Our target was small ribosomal subunit protein uS4 from Sulfolobus acidocaldarius: MGDPRKSKKKWMGPSHPWIKINLGKEQILIGKYGLRNKKEIWIAQTMIRNFRHQARSLLALPPAERNIREKQLIQKLYRMGILEKDNSTLDDILSLTEENYLERRLQTIVYKKGLARTIYQARQLITHGHIAISGRKVTSPGYVVLRGEEDLIDYYPTSPFKQNPPSQGEVNVEQA

Our starting design was this 75-residue minibinder: GDHDPDDPEAERQRDRMFEELMGAQTMDEAIRILKAYRRYLTDDLVAELLNAAMINILDEPTPEMFNAFLRRLNQ

Predicted complex (target, then binder):
Amino acid sequence: MGDPRKSKKKWMGPSHPWIKINLGKEQILIGKYGLRNKKEIWIAQTMIRNFRHQARSLLALPPAERNIREKQLIQKLYRMGILEKDNSTLDDILSLTEENYLERRLQTIVYKKGLARTIYQARQLITHGHIAISGRKVTSPGYVVLRGEEDLIDYYPTSPFKQNPPSQGEVNVEQA
Amino acid sequence: GDHDPDDPEAERQRDRMFEELMGAQTMDEAIRILKAYRRYLTDDLVAELLNAAMINILDEPTPEMFNAFLRRLNQ
Repeated sequence: MGDPRKSKKKWMGPSHPWIKINLGKEQILIGKYGLRNKKEIWIAQTMIRNFRHQARSLLALPPAERNIREKQLIQKLYRMGILEKDNSTLDDILSLTEENYLERRLQTIVYKKGLARTIYQARQLITHGHIAISGRKVTSPGYVVLRGEEDLIDYYPTSPFKQNPPSQGEVNVEQA
Repeated sequence: GDHDPDDPEAERQRDRMFEELMGAQTMDEAIRILKAYRRYLTDDLVAELLNAAMINILDEPTPEMFNAFLRRLNQ
């Protein structure tokens, strides 16, 4: 049983003035990315922290041992669209922030592609099954869009929004 | 309620779930953890956690894999 862990939980709360400043940053991100739950930010933060941890662990290895694993990690993050270049370095991974992860959310990309008028409409379209990647319906706003998939994102083929996009003018979303 | 972000008990359960999930080394393990805590997770959140677990565990995750794992989770 891992019973001496209670103090770590209590430390995660806002117990120091500078922690409250970090909570203000969370509210800004919630608004920017149309998030409904602080856990969505927490997921992004944890994923980036894990990528950075992996990069640090690889930097501690002798160069002969690290080359294959380094290439694998960089290629993975490049395929996810989190890294911009396939010739990125481990130091580029150390510079990542939670915004780099949040930019890859399906919700964010649907909004930025213009399929939705607002980030909140983007979330609604996804959860109601109106968005597809390569013709396959994806209903998770937080699905991490892989590099190259951006061009395959469209309205689901049988969605009424295929013919009457809600992002163009005075759109009635109940057009059945 | 179980999904209320301000419910202290539900938040403790979600925190515990997340710690367990980040330690999962297989998708079978990740799905088992998510099922065990399902009552505390909204559909949107559980799907996002499944996707995050896929990214942590798999070298080449695909949308097809995500949909297959989501179906398994919902069984």

All structures and binding effects here are model predictions, and experiments might show something different.

The first round combined three binder substitutions, Phe18 to Tyr, Asp44 to Thr and Leu58 to Trp, and here was the deal: the variant was predicted to bind worse than the start. Tyr18 left the target's Ile43 and Thr46 for its Trp18 and Lys39, Thr44 lost the salt bridge to target Arg123, and Trp58 only grazed target Lys76, where there had been a backbone hydrogen bond. The pose also shifted. We couldn't divide the blame, and the start stayed the best design so far.

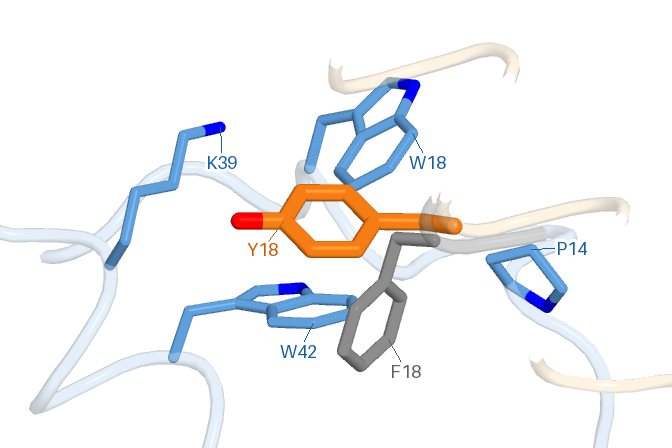
Phe18 to Tyr near target Trp18, Lys39 and Trp42, with the old binder laid onto the new pose, the old side chain gray, the new one orange and target residues blue. Only one of the repeated predictions is pictured each time, with dashes for its possible hydrogen bonds; the text goes by what most predictions agree on, which may be fewer bonds.

In the second round, Glu64 to Asp left the binder about as sticky in the predictions as before. In the binder's fourth helix, either acid lay against target Arg136 and formed a salt bridge, so the shorter reach seemed sufficient. Glu64 stayed.

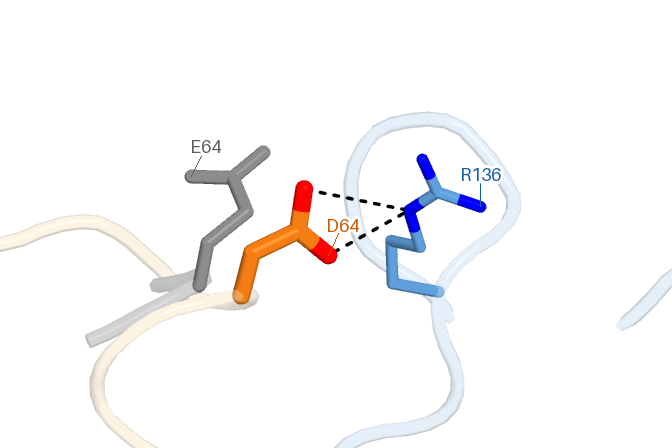
Glu64 to Asp beside target Arg136.

Binding was next computed for Asp4 to Pro, which neither helped nor hurt appreciably. Neither residue in this binder loop touched the target steadily. Elsewhere, binder Glu64 lost its salt bridge to target Arg136 at no evident cost. We continued from the start.

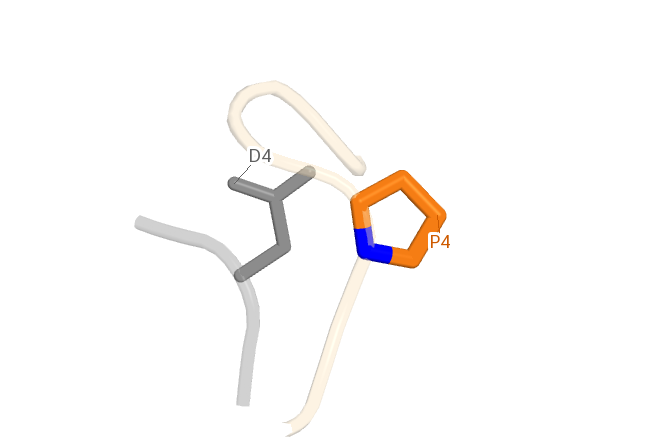
Asp4 to Pro, with the old binder laid onto the new pose and no target residue near enough to draw.

Asn51 to Leu, in the binder's third helix, strongly disfavored predicted binding. The asparagine had rested on target Tyr143 and hydrogen-bonded to the backbone of target Val144, whereas the variant couldn't be placed reliably. Leucine has no polar group to offer that backbone, which may have been part of the problem. Asn51 remained.

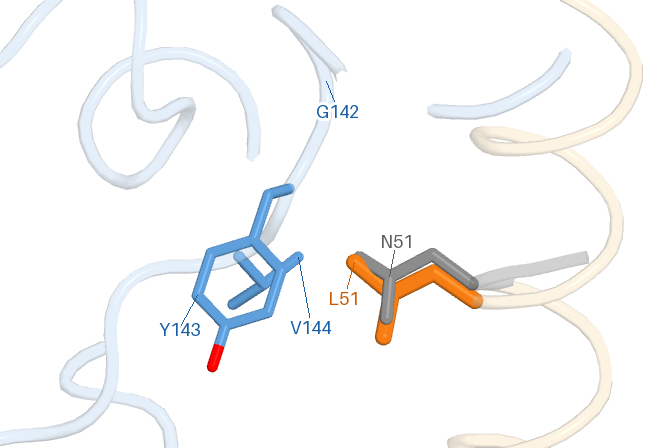
Asn51 to Leu near target Gly142, Tyr143 and Val144.

So here was the story with Glu48 to Arg: it was predicted to bind far worse, and was dropped. In the binder's third helix, Glu48 had touched the target's Glu40, Ile43 and Gly142 and formed a salt bridge with its Arg105. Arginine gave no trustworthy pose. The target's nearby Glu40 might have seemed to invite a positive charge, but pairing with its Arg105 probably mattered more.

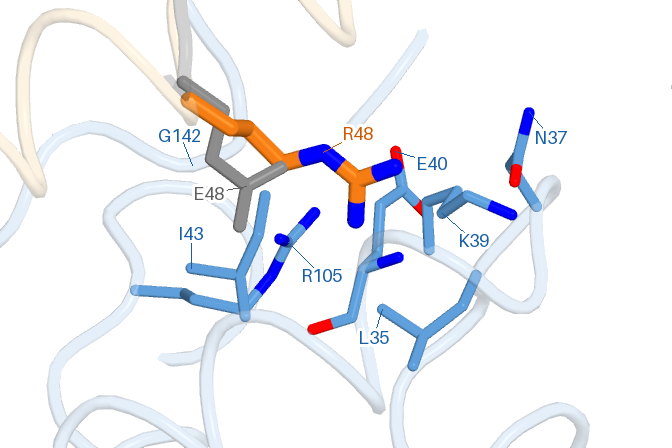
Glu48 to Arg among target Glu40, Ile43, Arg105 and Gly142, with the variant laid onto the earlier design's pose.

In round six, Phe18 to Tyr alone rendered the binder less sticky in the model. From the binder's first helix, phenylalanine had nestled against target Trp42, Ile43 and Thr46. Tyrosine touched target Lys39 and Trp42 instead, and binder Leu45 lost contact with that lysine. The added hydroxyl probably suited this largely greasy patch poorly, which may also have contributed in the first round. We kept Phe18.

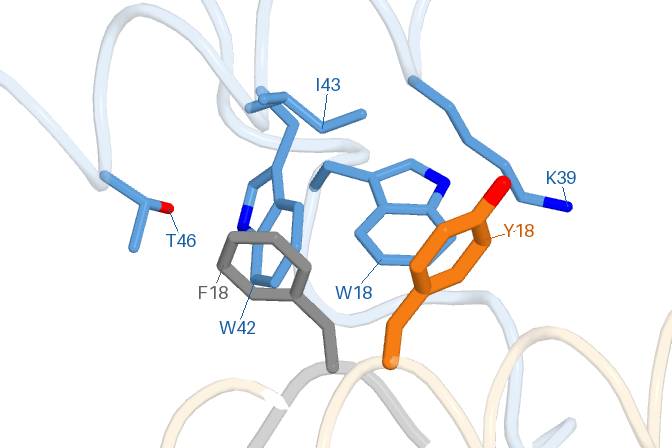
Phe18 to Tyr with target Lys39, Trp42, Ile43 and Thr46.

Binding was then evaluated for Asp44 to Asn, which made little predicted difference. The aspartate, in the binder's third helix, had paired with target Arg123 and leaned on target Pro141, while asparagine merely brushed these and a few neighbors. That salt bridge therefore looked dispensable, although Asp44 stayed.

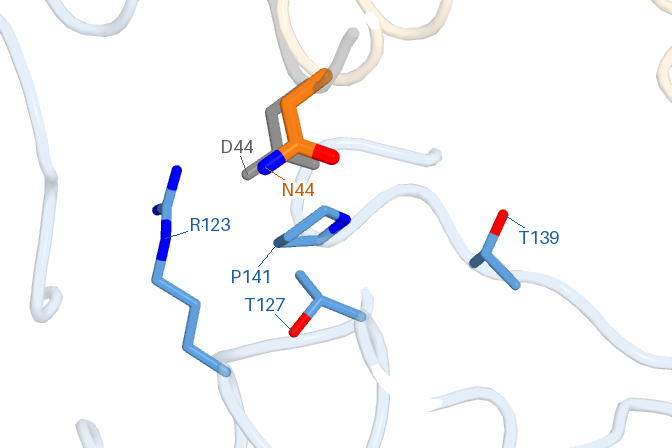
Asp44 to Asn near target Arg123, Thr127, Thr139 and Pro141.

Ala47 to His, Asn51 to Asp and Ala52 to Trp, together in the binder's third helix, heavily disfavored modelled binding. Ala47 had skimmed target Ser140, Asn51 had bonded to the backbone of target Val144, and Ala52 had sat against target Met47. No dependable pose emerged afterward. Crowding or the loss of asparagine's hydrogen-bond donor could have been responsible, but this round couldn't separate them, and none of the substitutions went forward.

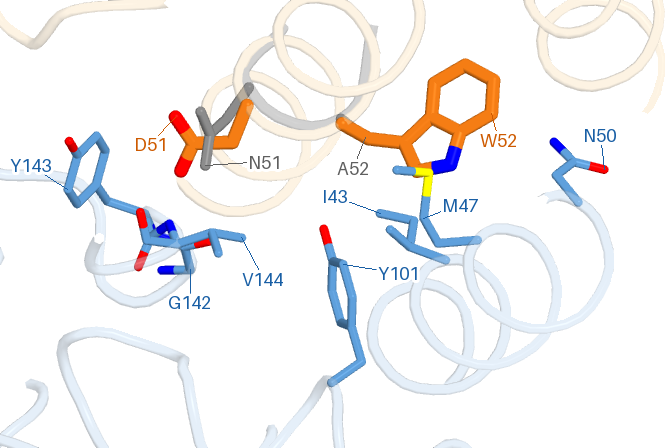
Asn51 to Asp and Ala52 to Trp near target Met47, Tyr101, Tyr143 and Val144, with the variant laid onto the earlier design's pose.

Here was the deal with Asp15 to Leu, Ile55 to Tyr and Asn56 to Trp: together they were predicted to bind far worse. Asp15 had formed a salt bridge with target Lys39, Ile55 had fitted among target Met47, Phe51, Met80 and Val144, and Asn56 had touched that same Met47. The variant's placement was uncertain, so we could only suspect the lost charge or the bulky rings. We set it aside.

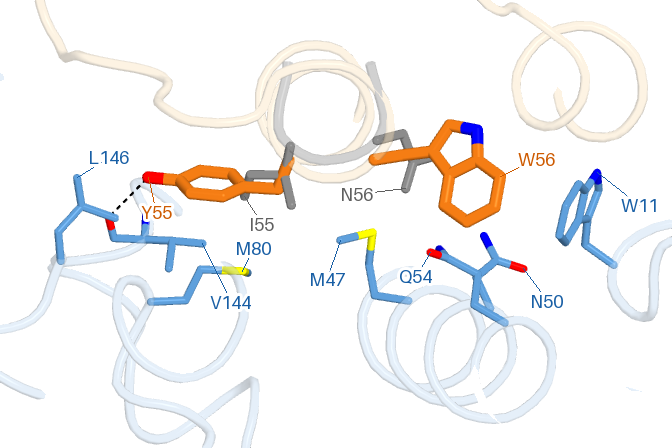
Ile55 to Tyr and Asn56 to Trp near target Met47, Asn50, Met80 and Val144.

In round ten, Asn51 to Lys was predicted to make the binder far less sticky. Yet lysine kept both the contact with target Tyr143 and the hydrogen bond to the backbone of target Val144, while binder Pro63 came away from that tyrosine. The contacts didn't explain so large a drop. Taken with the leucine result, it suggested that asparagine's size and neutral amide both mattered, and Asn51 stayed.

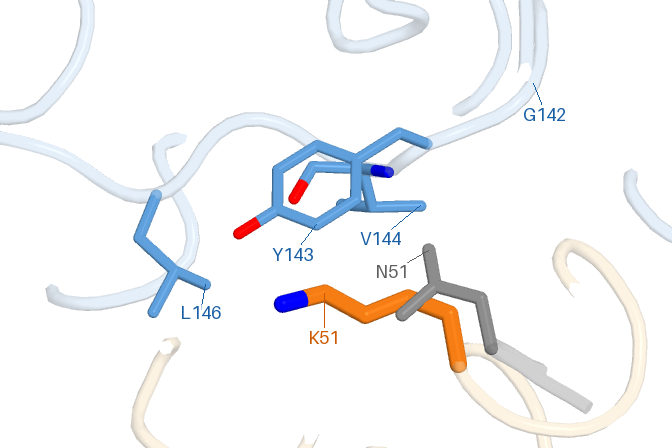
Asn51 to Lys beside target Tyr143, Val144 and Leu146.

Binding was computed for Asn56 to Leu, which helped. In the binder's third helix, leucine kept asparagine's contact with target Met47 and also reached target Asn50, while binder Glu60 settled against target Arg79. A nonpolar side chain was plausibly a better neighbor for methionine. This variant became the best design so far.

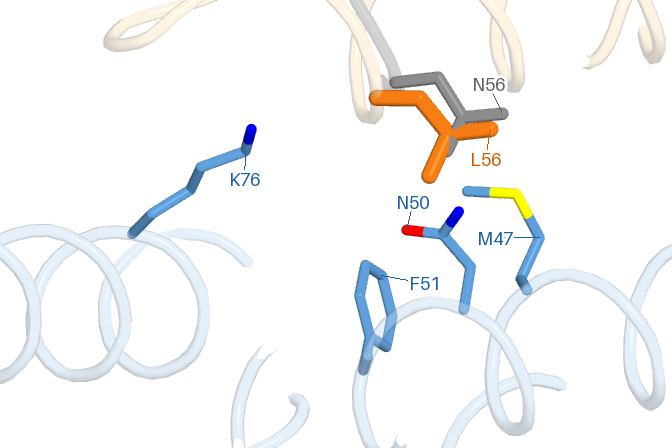
Asn56 to Leu near target Met47, Asn50, Phe51 and Lys76.

Ala52 to Ile, added within the same binding helix, favored predicted binding. Both residues touched target Met47, but isoleucine presumably covered it more fully. The pose shifted too: binder Glu11 and Asp15 gave up their salt bridges to target Lys39, and binder Ile55 left target Met47. In exchange, binder Arg14 met target Lys39 and Trp42, and binder Asp15 hydrogen-bonded to that tryptophan. The best design so far now carried Ile52 and Leu56.

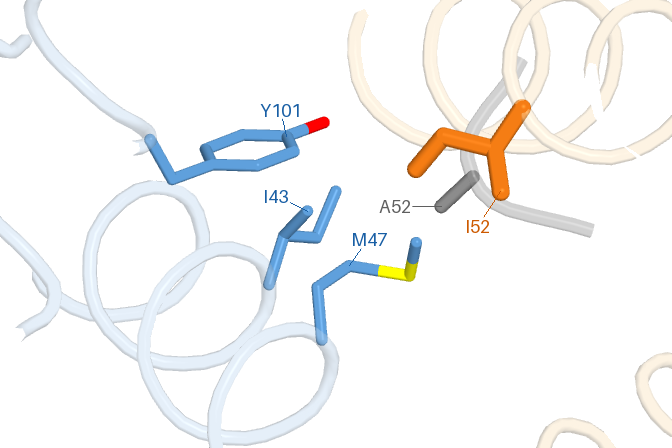
Ala52 to Ile with target Ile43, Met47 and Tyr101.

So here was the story with Glu64 to Asp on this new background: it was predicted to bind about the same. Aspartate again preserved the packing and salt bridge with target Arg136, although binder Ile55 lost its backbone hydrogen bond to target Lys76. We stayed with glutamate.

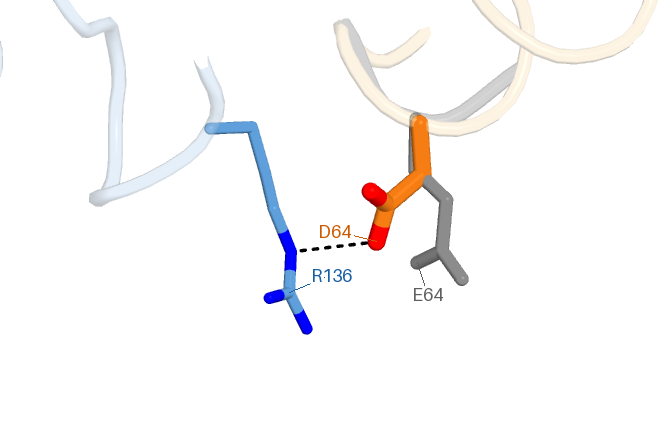
Glu64 to Asp next to target Arg136.

In round fourteen, Ile55 to Trp rendered the modelled binder far less sticky. Tryptophan kept the backbone hydrogen bond to target Lys76 and still touched target Met80 and Leu146, but no longer target Val144. Farther along the helix, binder Asp44 parted from target Arg123 and Glu40, and binder Leu45 from target Lys39. The large ring may have kept the helix from seating properly. Ile55 remained.

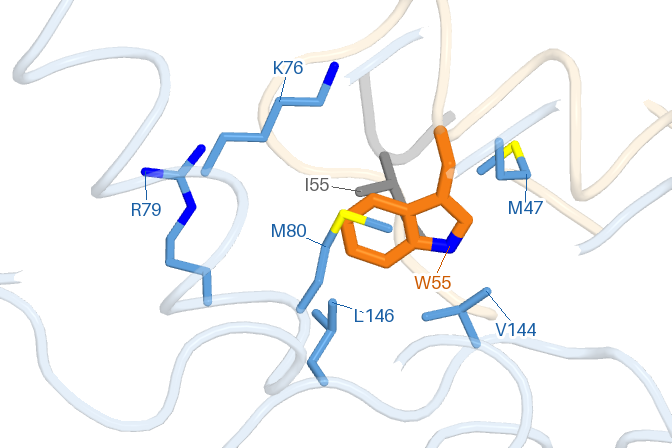
Ile55 to Trp among target Lys76, Met80, Val144 and Leu146.

Binding was evaluated for Asp4 to Pro, Asp7 to Gly and Leu45 to Met, which together were predicted to help. In the binder's third helix, Met45 kept leucine's contacts with target Lys39 and Ile43 and added target Trp42, perhaps thanks to its flexible reach. Neither loop aspartate had held a steady contact; Gly7 still had none, but Pro4 now rested on target Lys39. Binder Asp6 gained a salt bridge to that lysine, binder Met17 met target Trp42, and binder Glu48 hydrogen-bonded to target Tyr101. Pro4 alone had been neutral on the starting design, and no single substitution could take the credit. All three joined the best design so far.

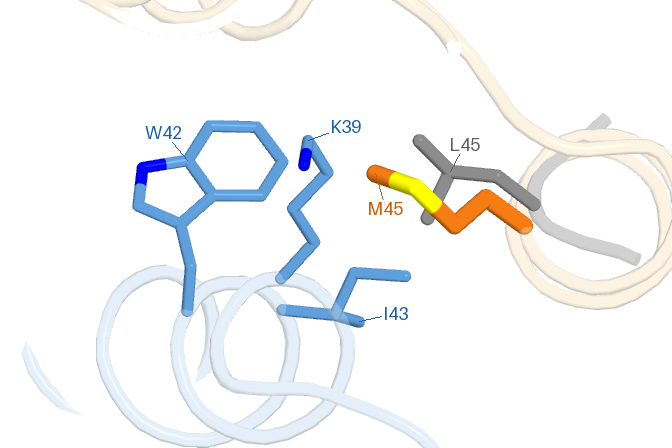
Leu45 to Met beside target Lys39, Trp42 and Ile43.

Pro63 to Val, in the binder's fourth helix, had a roughly neutral influence on predicted binding. Proline had touched target Ile133, and valine additionally reached target Arg136 and Val138. The wider contact brought no clear benefit, so Pro63 stayed.

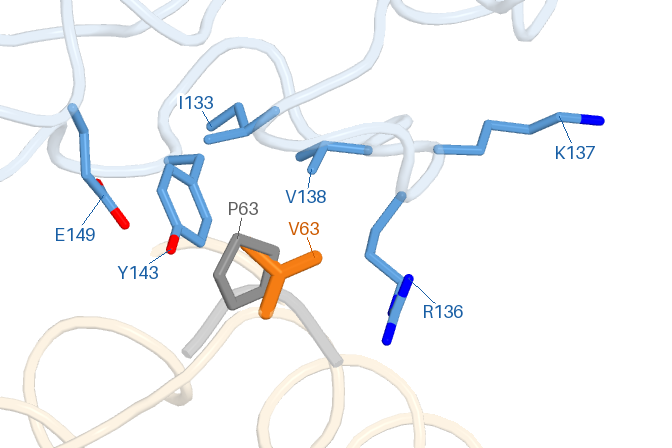
Pro63 to Val near target Ile133, Arg136 and Val138.

The best design overall thus carried Asp4 to Pro, Asp7 to Gly, Leu45 to Met, Ala52 to Ile and Asn56 to Leu. It was predicted to bind far better than the start, with a confidently modelled interface, and this was its sequence: GDHPPDGPEAERQRDRMFEELMGAQTMDEAIRILKAYRRYLTDDMVAELLNIAMILILDEPTPEMFNAFLRRLNQ

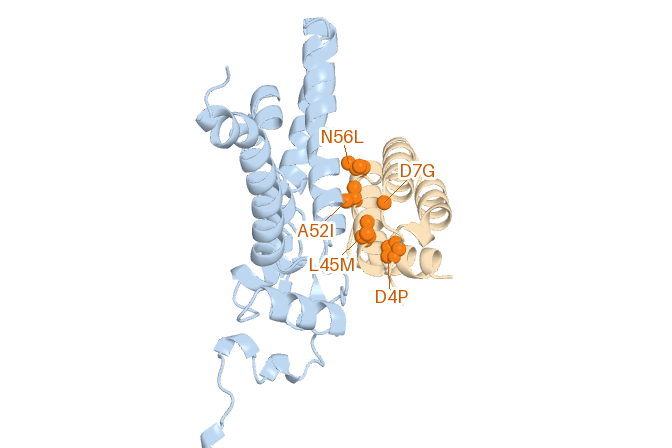
The whole final complex, with the target pale blue, the binder pale orange and side chains that differ from the start as orange spheres.

So what did this target want? The predictions favored a third binder helix with medium-sized nonpolar side chains: Ile52 against target Met47 and Tyr101, Ile55 against target Met80, Val144 and Leu146, and, as part of a combined change, Met45 against target Trp42 and Ile43. They also favored leucine at binder position 56, although its contacts didn't persist in the final model. Alongside these, they preferred binder Glu48 facing target Arg105, binder Asn51 at the backbone of target Val144, and binder Phe18 against target Trp42.

The predictions were tolerant of Asn at binder position 44, Val at 63 and Asp at 64. They argued against a hydroxyl on the ring at 18, a charge reversal at 48, leucine or lysine at 51, and a bulky aromatic at 55.